Client: An arginine stands out on one strand of my target, a lipoyl-binding domain-containing protein. How does my antibody Fv meet it?

The target: MVVRAKIRKIFMPALSSTMTEGKIVSWTAAEGDRVSKEDAVVVVESDKADMDVETFHDGIVAAVLVPAGESAPVGAPIALLAESEEEV

The starting design: VH: EVQLLESGGGLVQPGGSLRLSCAASGFTFSNDLMSWVRQAPGKGLEWVSSINQNSGNTYYADSVKGRFTISRDNSKNTLYLQMNSLRAEDTAVYYCARDNVNKYPYYIIFDVWGQGTTVTVSS VL: QAVLTQPASLSASPGASASLTCTLRSGDEEGGQSDYWYQQKPGSPPQYLLRYNLFGKKQQGSGVPSRFSGSKDASANAGILLISGLQSEDEADYYCMIRRSNRYVFGGGTKLTVL

Predicted complex (target, then binder):
Amino acid sequence: MVVRAKIRKIFMPALSSTMTEGKIVSWTAAEGDRVSKEDAVVVVESDKADMDVETFHDGIVAAVLVPAGESAPVGAPIALLAESEEEV
Amino acid sequence: EVQLLESGGGLVQPGGSLRLSCAASGFTFSNDLMSWVRQAPGKGLEWVSSINQNSGNTYYADSVKGRFTISRDNSKNTLYLQMNSLRAEDTAVYYCARDNVNKYPYYIIFDVWGQGTTVTVSS
Amino acid sequence: QAVLTQPASLSASPGASASLTCTLRSGDEEGGQSDYWYQQKPGSPPQYLLRYNLFGKKQQGSGVPSRFSGSKDASANAGILLISGLQSEDEADYYCMIRRSNRYVFGGGTKLTVL
């Protein structure tokens, strides 16, 4: 019997058509915290607007890859989310 | 060395207003989320409101939403809570607290608290 | 909305251990959450003790003795603050707290008496 967690990535979104990178303003979930689908988990600054980024999946934040105050390119992974699977 | 000092509490009638201030020192205030937490006499802790580093996001407990407004002035290292339409149930000691949830790897929420300022709402 | 329930009081002898529970009812949300723990002595603001996350990692507050630790009871959906080697100075109110969806919820607190 194998217990597996699905690992999902949370990516830096394109918040505008011209955005090439975003700055992490704040994380609203810490590593080891549970989040639900559609929860805001991070606030990203593009140009002059702060935007909530929502998770598409339920799970537990397994890693924060880009800390608050740092930037990442659009499409880069910024966090890992561990999603529990039923045991087989 | 890290200090938070609340002020602006006092006696006010129901329906009145007060503005609380929290002066921060000993750390880079603009890097941290800030929160207000209150405690009614003889009761437990209740989160009131939070604000992110650049005031782009504000959050409120349902009990105060629409009546209270959190703000900050990073140039003055000061957090504020504007309290309008005050009710007897708002009577409490109000604490400001530093929130490091965004500080990988340490995630320490409310690691520093002020000494509190007392708000009394009474006829 | 989430609700955290703590027993109102608990007594234990000096040198013994105390186990303070914090039971989560999440409303329509599923799963448990990381626990944050605070100590408050009369006339003083709360002080951060530790966080115990869903991977079992503890993050102790600065200056908090190692005899304070956390655990989980998954079957009861409860976080647990464990205090071993109780000292008279541990007599205080203890609050658990969770953060989820940008909201903070405190438990009602437990008054720990060291007899």
């Amino acid at each position: 019997m194998v217990v597996r967690a699905k690992i999902r990535k949370i990516f830096m979104p394109a918040l505008s058509s011209t955005m090439t990178e975003g700055k992490i303003v704040s994380w609203t979930a810490a590593e080891g915290d549970r989040v639900s689908k559609e929860d805001a988990v991070v606030v990203v600054e593009s140009d002059k607007a702060d935007m909530d980024v929502e998770t598409f999946h339920d799970g537990i934040v397994a890693a924060v890859l880009v800390p608050a105050g740092e930037s990442a390119p659009v499409g880069a992974p910024i966090a890992l989310l561990a999603e529990s699977e039923e045991e087989v | 060395e890290v200090q938070l000092l609340e002020s602006g509490g006092g006696l006010v009638q129901p329906g009145g207003s007060l503005r609380l201030s929290c002066a921060a020192s000993g750390f880079t205030f603009s890097n941290d989320l800030m929160s207000w937490v209150r405690q009614a006499p003889g009761k437990g802790l209740e989160w009131v409101s939070s604000i992110n580093q650049n005031s782009g996001n504000t959050y409120y407990a349902d009990s105060v939403k629409g009546r209270f407004t959190i703000s900050r002035d990073n140039s003055k290292n000061t957090l504020y809570l504007q309290m309008n339409s005050l009710r007897a149930e708002d009577t409490a000691v109000y604490y400001c607290a530093r929130d490091n949830v965004n500080k990988y790897p340490y995630y320490i929420i409310f690691d520093v608290w002020g000494q509190g300022t007392t708000v009394t709402v009474s006829s | 909305q989430a609700v955290l329930t703590q027993p109102a009081s608990l007594s234990a002898s000096p040198g013994a251990s105390a186990s303070l529970t914090c039971t989560l009812r999440s409303g329509d949300e599923e799963g448990g959450q990381s626990d944050y723990w605070y100590q408050q002595k009369p006339g003083s603001p709360p002080q951060y003790l530790l966080r115990y996350n869903l991977f079992g990692k503890k993050q102790q507050g600065s200056g908090v003795p190692s005899r304070f630790s956390g655990s989980k009871d998954a079957s009861a959906n409860a976080g647990i603050l464990l205090i071993s080697g109780l000292q008279s100075e541990d007599e205080a109110d203890y609050y658990c707290m969770i953060r989820r969806s940008n909201r903070y919820v405190f438990g009602g607190g437990t008054k720990l008496t060291v007899l």

Consultant: The light chain's loops gather around that arginine, target R34, and the preceding E31, G32 and D33, while heavy CDR-H3 reaches target S26, A30 and E31. Numbering is sequential along each chain. All structures and effects on binding here are computed rather than measured.

Client: Is it true that light Y36M + light R51N would leave binding unaffected?

Consultant: No, predicted binding drops sharply. Light Y36 in CDR-L1 only grazes target A30 and D33, but light R51 in the framework forms a salt bridge with target D33 and a hydrogen bond to the E31 backbone. The variant cannot be placed reliably. Losing the charge pair is a plausible cause, though neither edit is isolated.

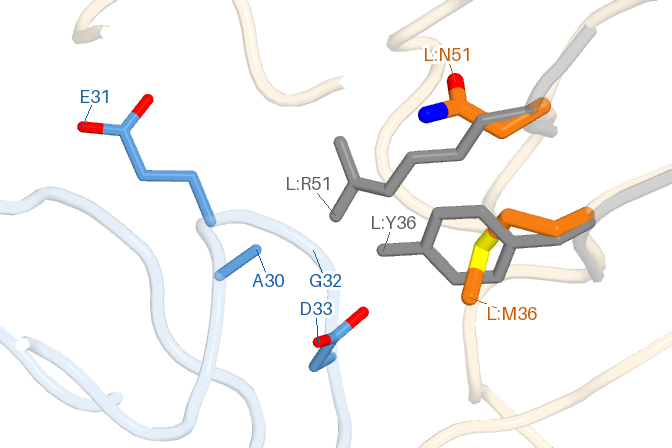
Light Y36M + light R51N laid onto the earlier pose near target A30, E31 and D33, with old side chains gray, new ones orange and target residues blue. These views use one predicted model apiece and draw its polar contacts as dashes; the discussion ignores those that don't recur across predictions.

Client: Would light R100K make a stronger or a weaker candidate?

Consultant: Much stronger, by prediction, so it becomes the best design so far. In CDR-L3, the arginine lies against target R34, positive beside positive. Lysine keeps the hydrogen bond to target S36, touches V35 and forms a salt bridge with D39, probably trading repulsion for attraction. Light S101 also gains target D39 and the A40 backbone, while heavy Y104 leaves target E31.

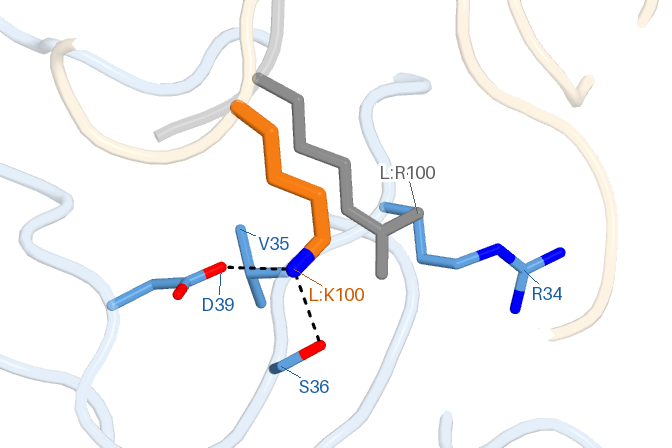
Light R100K beside target R34, V35, S36 and D39.

Client: So if I introduce heavy N54Y, does binding go down?

Consultant: No, it is expected to hold steady. This CDR-H2 position exchanges a hydrogen bond to target D50 for contact with V25, perhaps an even trade. The edit is not kept.

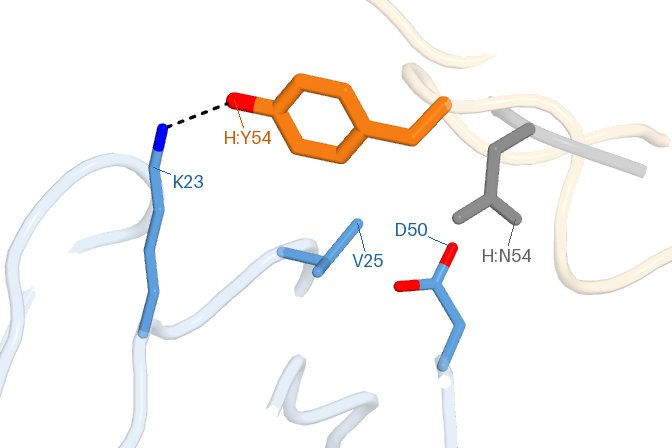
Heavy N54Y near target K23, V25 and D50.

Client: Predict the consequence of heavy Y104N + light L54V for target engagement.

Consultant: Much weaker engagement is predicted, with no dependable binding arrangement. Heavy Y104 in CDR-H3 now rests against target P67. Light L54 in CDR-L2 bonds backbone to backbone with target G32 and lies against R34 and I60. Both replacements are smaller, so either could cost packing.

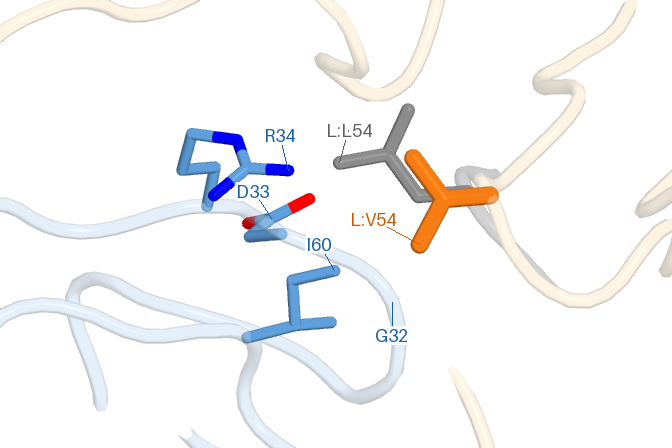
Light L54V beside target G32, D33, R34 and I60.

Client: Does heavy Y107M + light L54V strengthen or weaken the complex?

Consultant: It greatly weakens the modelled complex, leaving its geometry uncertain. Heavy Y107 in CDR-H3 sits against target W27 and A30, which may suit a flat ring better than flexible methionine. Sharing light L54V with the previous trial casts suspicion on valine, but each trial also removes a tyrosine.

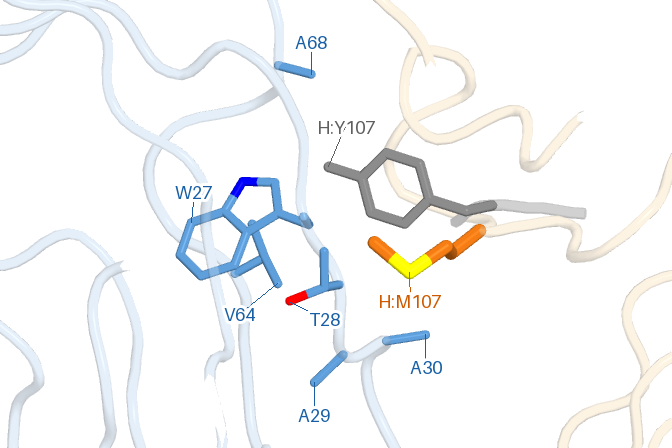
Heavy Y107M near target W27, T28 and A30.

Client: Would light Q33I hurt how this binder sticks?

Consultant: Yes, it's predicted to hurt badly, and no trustworthy complex emerges. This CDR-L1 glutamine leans on target R34 and hydrogen-bonds to its backbone. Isoleucine's branched, nonpolar side chain cannot supply that bond, which may contribute.

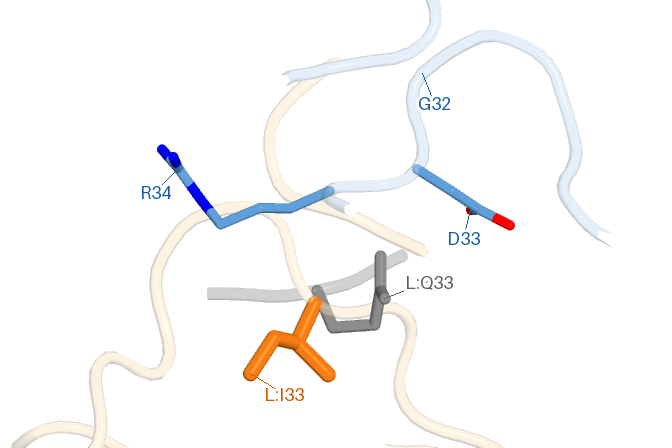
Light Q33I beside target G32, D33 and R34.

Client: Is it true that heavy Y59M would leave binding unchanged?

Consultant: No, computed binding drops. The CDR-H2 tyrosine hydrogen-bonds to target D52, whereas methionine finds no lasting contact, presumably for want of the hydroxyl. Elsewhere, light K100 loses target V35 and S36, and light N53 loses the target E31 backbone, although light N102 gains a bond to target T28.

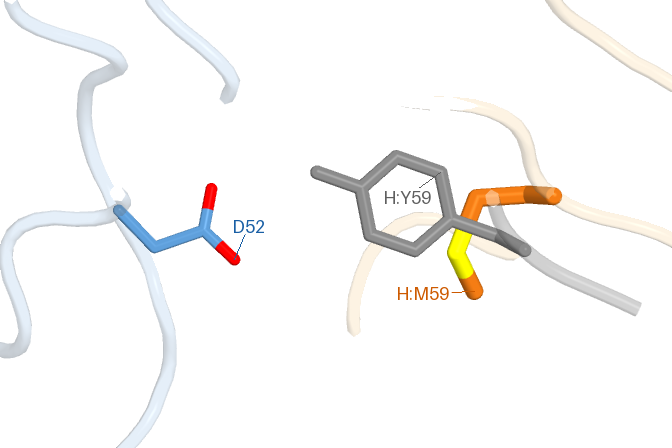
Heavy Y59M near target D52.

Client: Would heavy N52L be a stronger or a weaker candidate?

Consultant: Stronger, the predictions suggest, and it joins light R100K in the best design so far. This CDR-H2 position gives up a hydrogen bond to target D50 and settles against S26 and V43. Covering nonpolar V43 with leucine may be worth more than a polar bond that competes with water. The gain comes despite light N53 and S101 losing their bonds to the target backbone.

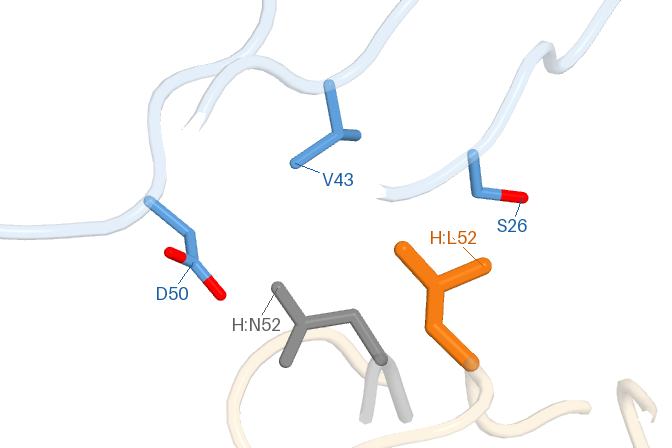
Heavy N52L beside target S26, V43 and D50.

Client: If I introduce light R99W, does binding go down?

Consultant: Yes, predicted binding falls steeply, and the variant has no clear placement. Light R99 in CDR-L3 contacts target T28 and forms a salt bridge with D33. Tryptophan removes the positive charge, a likely cause, and its bulk may also fit poorly.

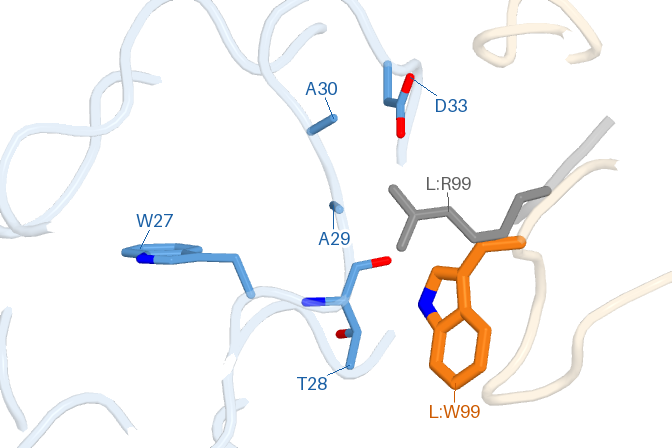
Light R99W near target W27, T28 and D33.

Client: What do you predict for engagement with heavy P105T?

Consultant: Probably no change. Neither residue holds a persistent target contact from this CDR-H3 position. Light N53 and S101 regain their bonds to the backbone of target E31 and A40 without a clear benefit, so proline stays.

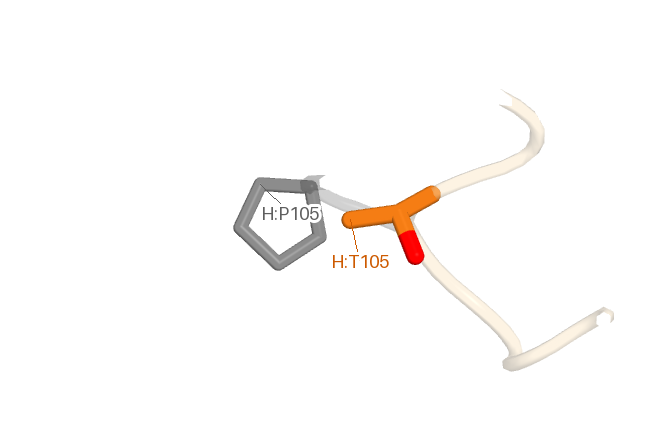
Heavy P105T, with no target residue close enough to draw.

Client: Does heavy N54Y + light E30Y strengthen or weaken the complex?

Consultant: It is expected to weaken it severely, with no reliable structure to inspect. Heavy N54 bonds to target D50, while light E30 in CDR-L1 touches target R34 and bonds to S36. Heavy N54Y alone is neutral in the earlier trial, which points toward light E30Y. However, heavy N52L has since removed another bond to target D50, so the asparagine could matter more now.

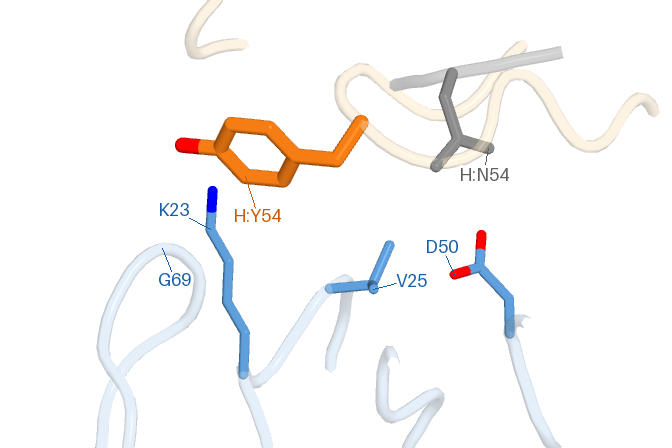
Heavy N54Y near target K23, V25, D50 and G69.

Client: Would light R99Q hurt the binder's grip?

Consultant: Yes, a large loss is predicted. Glutamine hydrogen-bonds to the target T28 backbone but lacks the salt bridge with D33. Heavy Y104 gains target V64, while heavy N102 loses target A68. Two very different neutral replacements both fare poorly, suggesting that the charge matters.

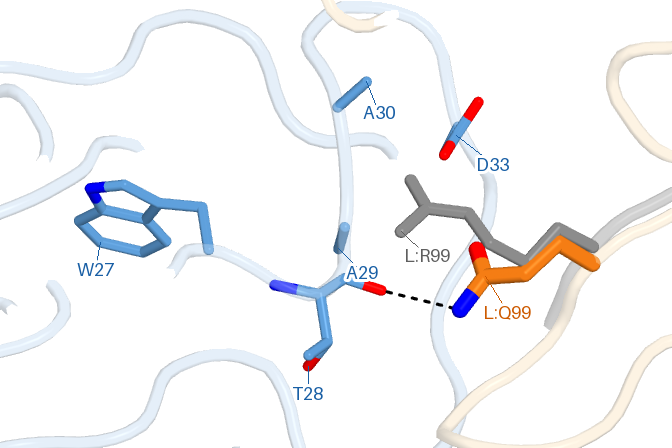
Light R99Q near target T28, A30 and D33.

Client: Is it true that light Q33K would leave binding unaffected?

Consultant: No, modelled binding is far weaker. Lysine keeps the bond to the target R34 backbone but loses glutamine's close fit against D33 and R34. Light G32, K100 and S101 also lose interactions with target R34, S36 and D39, respectively. Taken with isoleucine, this suggests the position needs glutamine's shape as well as its hydrogen bond.

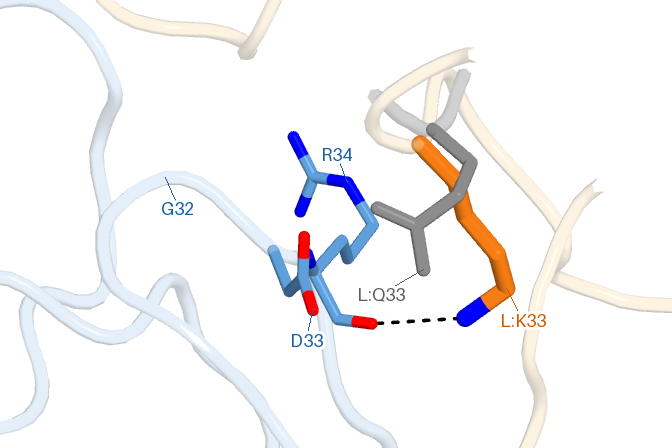
Light Q33K beside target G32, D33 and R34.

Client: Would light L54V + light S101R be a stronger or a weaker candidate?

Consultant: Far weaker, by prediction. Valine keeps the backbone bond to target G32 and contact with I60, but no longer reaches R34. In CDR-L3, arginine adds a salt bridge to target D39, which serine only touches. Every variant containing light L54V does badly, so leucine's reach may matter, though that edit never appears alone.

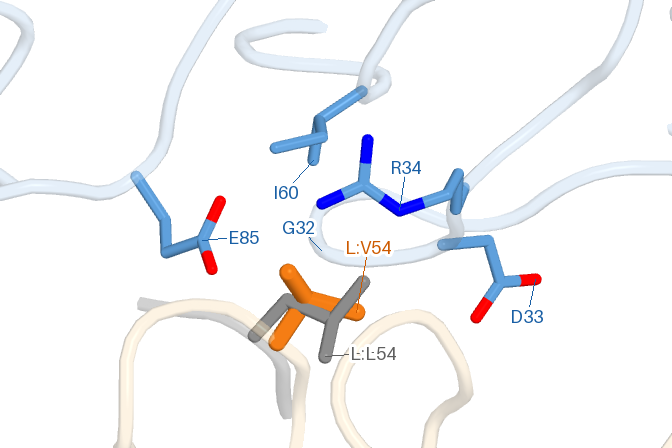
Light L54V near target G32, R34, I60 and E85.

Client: So if I introduce heavy N57R + light N53D, does binding go down?

Consultant: No, it is predicted to rise, and both edits are kept. Heavy N57 in CDR-H2 merely brushes target V43, D50 and D52. The longer arginine lies along V43 and D50 and forms a salt bridge with D52. Light position 53 in CDR-L2 touches target G32 either way, while light S34, K100 and S101 add contacts with target D33, D39 and A40, respectively. Arginine meeting an acidic patch is an appealing explanation, but the edits' contributions are not separated.

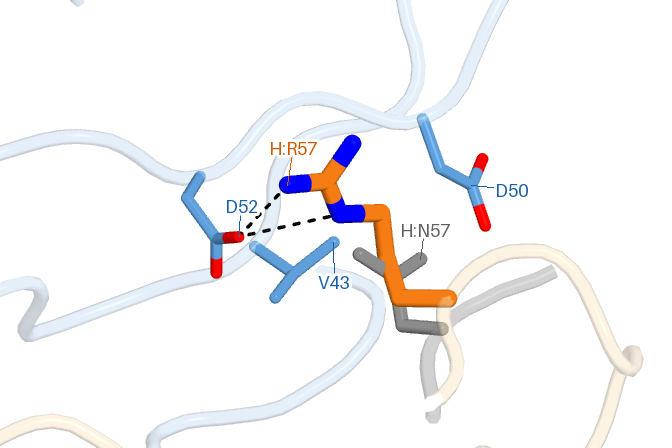
Heavy N57R beside target V43, D50 and D52.

Client: Which design comes out best overall?

Consultant: The one carrying heavy N52L + heavy N57R + light N53D + light R100K. It is predicted to bind far better than the start, with a confidently modelled interface.

Its sequence: VH: EVQLLESGGGLVQPGGSLRLSCAASGFTFSNDLMSWVRQAPGKGLEWVSSILQNSGRTYYADSVKGRFTISRDNSKNTLYLQMNSLRAEDTAVYYCARDNVNKYPYYIIFDVWGQGTTVTVSS VL: QAVLTQPASLSASPGASASLTCTLRSGDEEGGQSDYWYQQKPGSPPQYLLRYDLFGKKQQGSGVPSRFSGSKDASANAGILLISGLQSEDEADYYCMIRKSNRYVFGGGTKLTVL

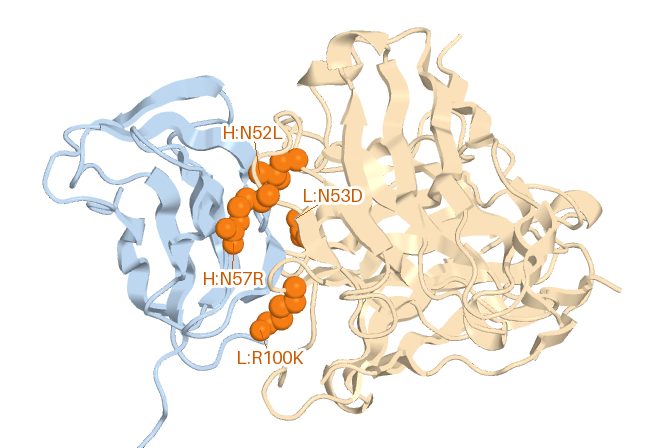
The whole final complex, with the target pale blue, the binder pale orange and side chains that differ from the start as orange spheres.

Client: What does this target want from a binder?

Consultant: The predictions favor positive side chains facing its aspartates: light R51 and R99 at target D33, light K100 at target D39, and heavy R57 at target D52. Around target G32 to R34, they favor backbone hydrogen bonds and a close fit, with glutamine at light 33 and probably leucine at light 54. On the heavy side, they favor nonpolar L52 against target V43 and hydrogen-bonding Y59 at target D52.

They argue against an arginine at light 100 crowding target R34, a neutral residue at light 99, and isoleucine or lysine at light 33. Replacing light E30, Y36, R51, L54 or S101, or heavy Y104 or Y107, also looks risky, though that evidence comes only from paired edits.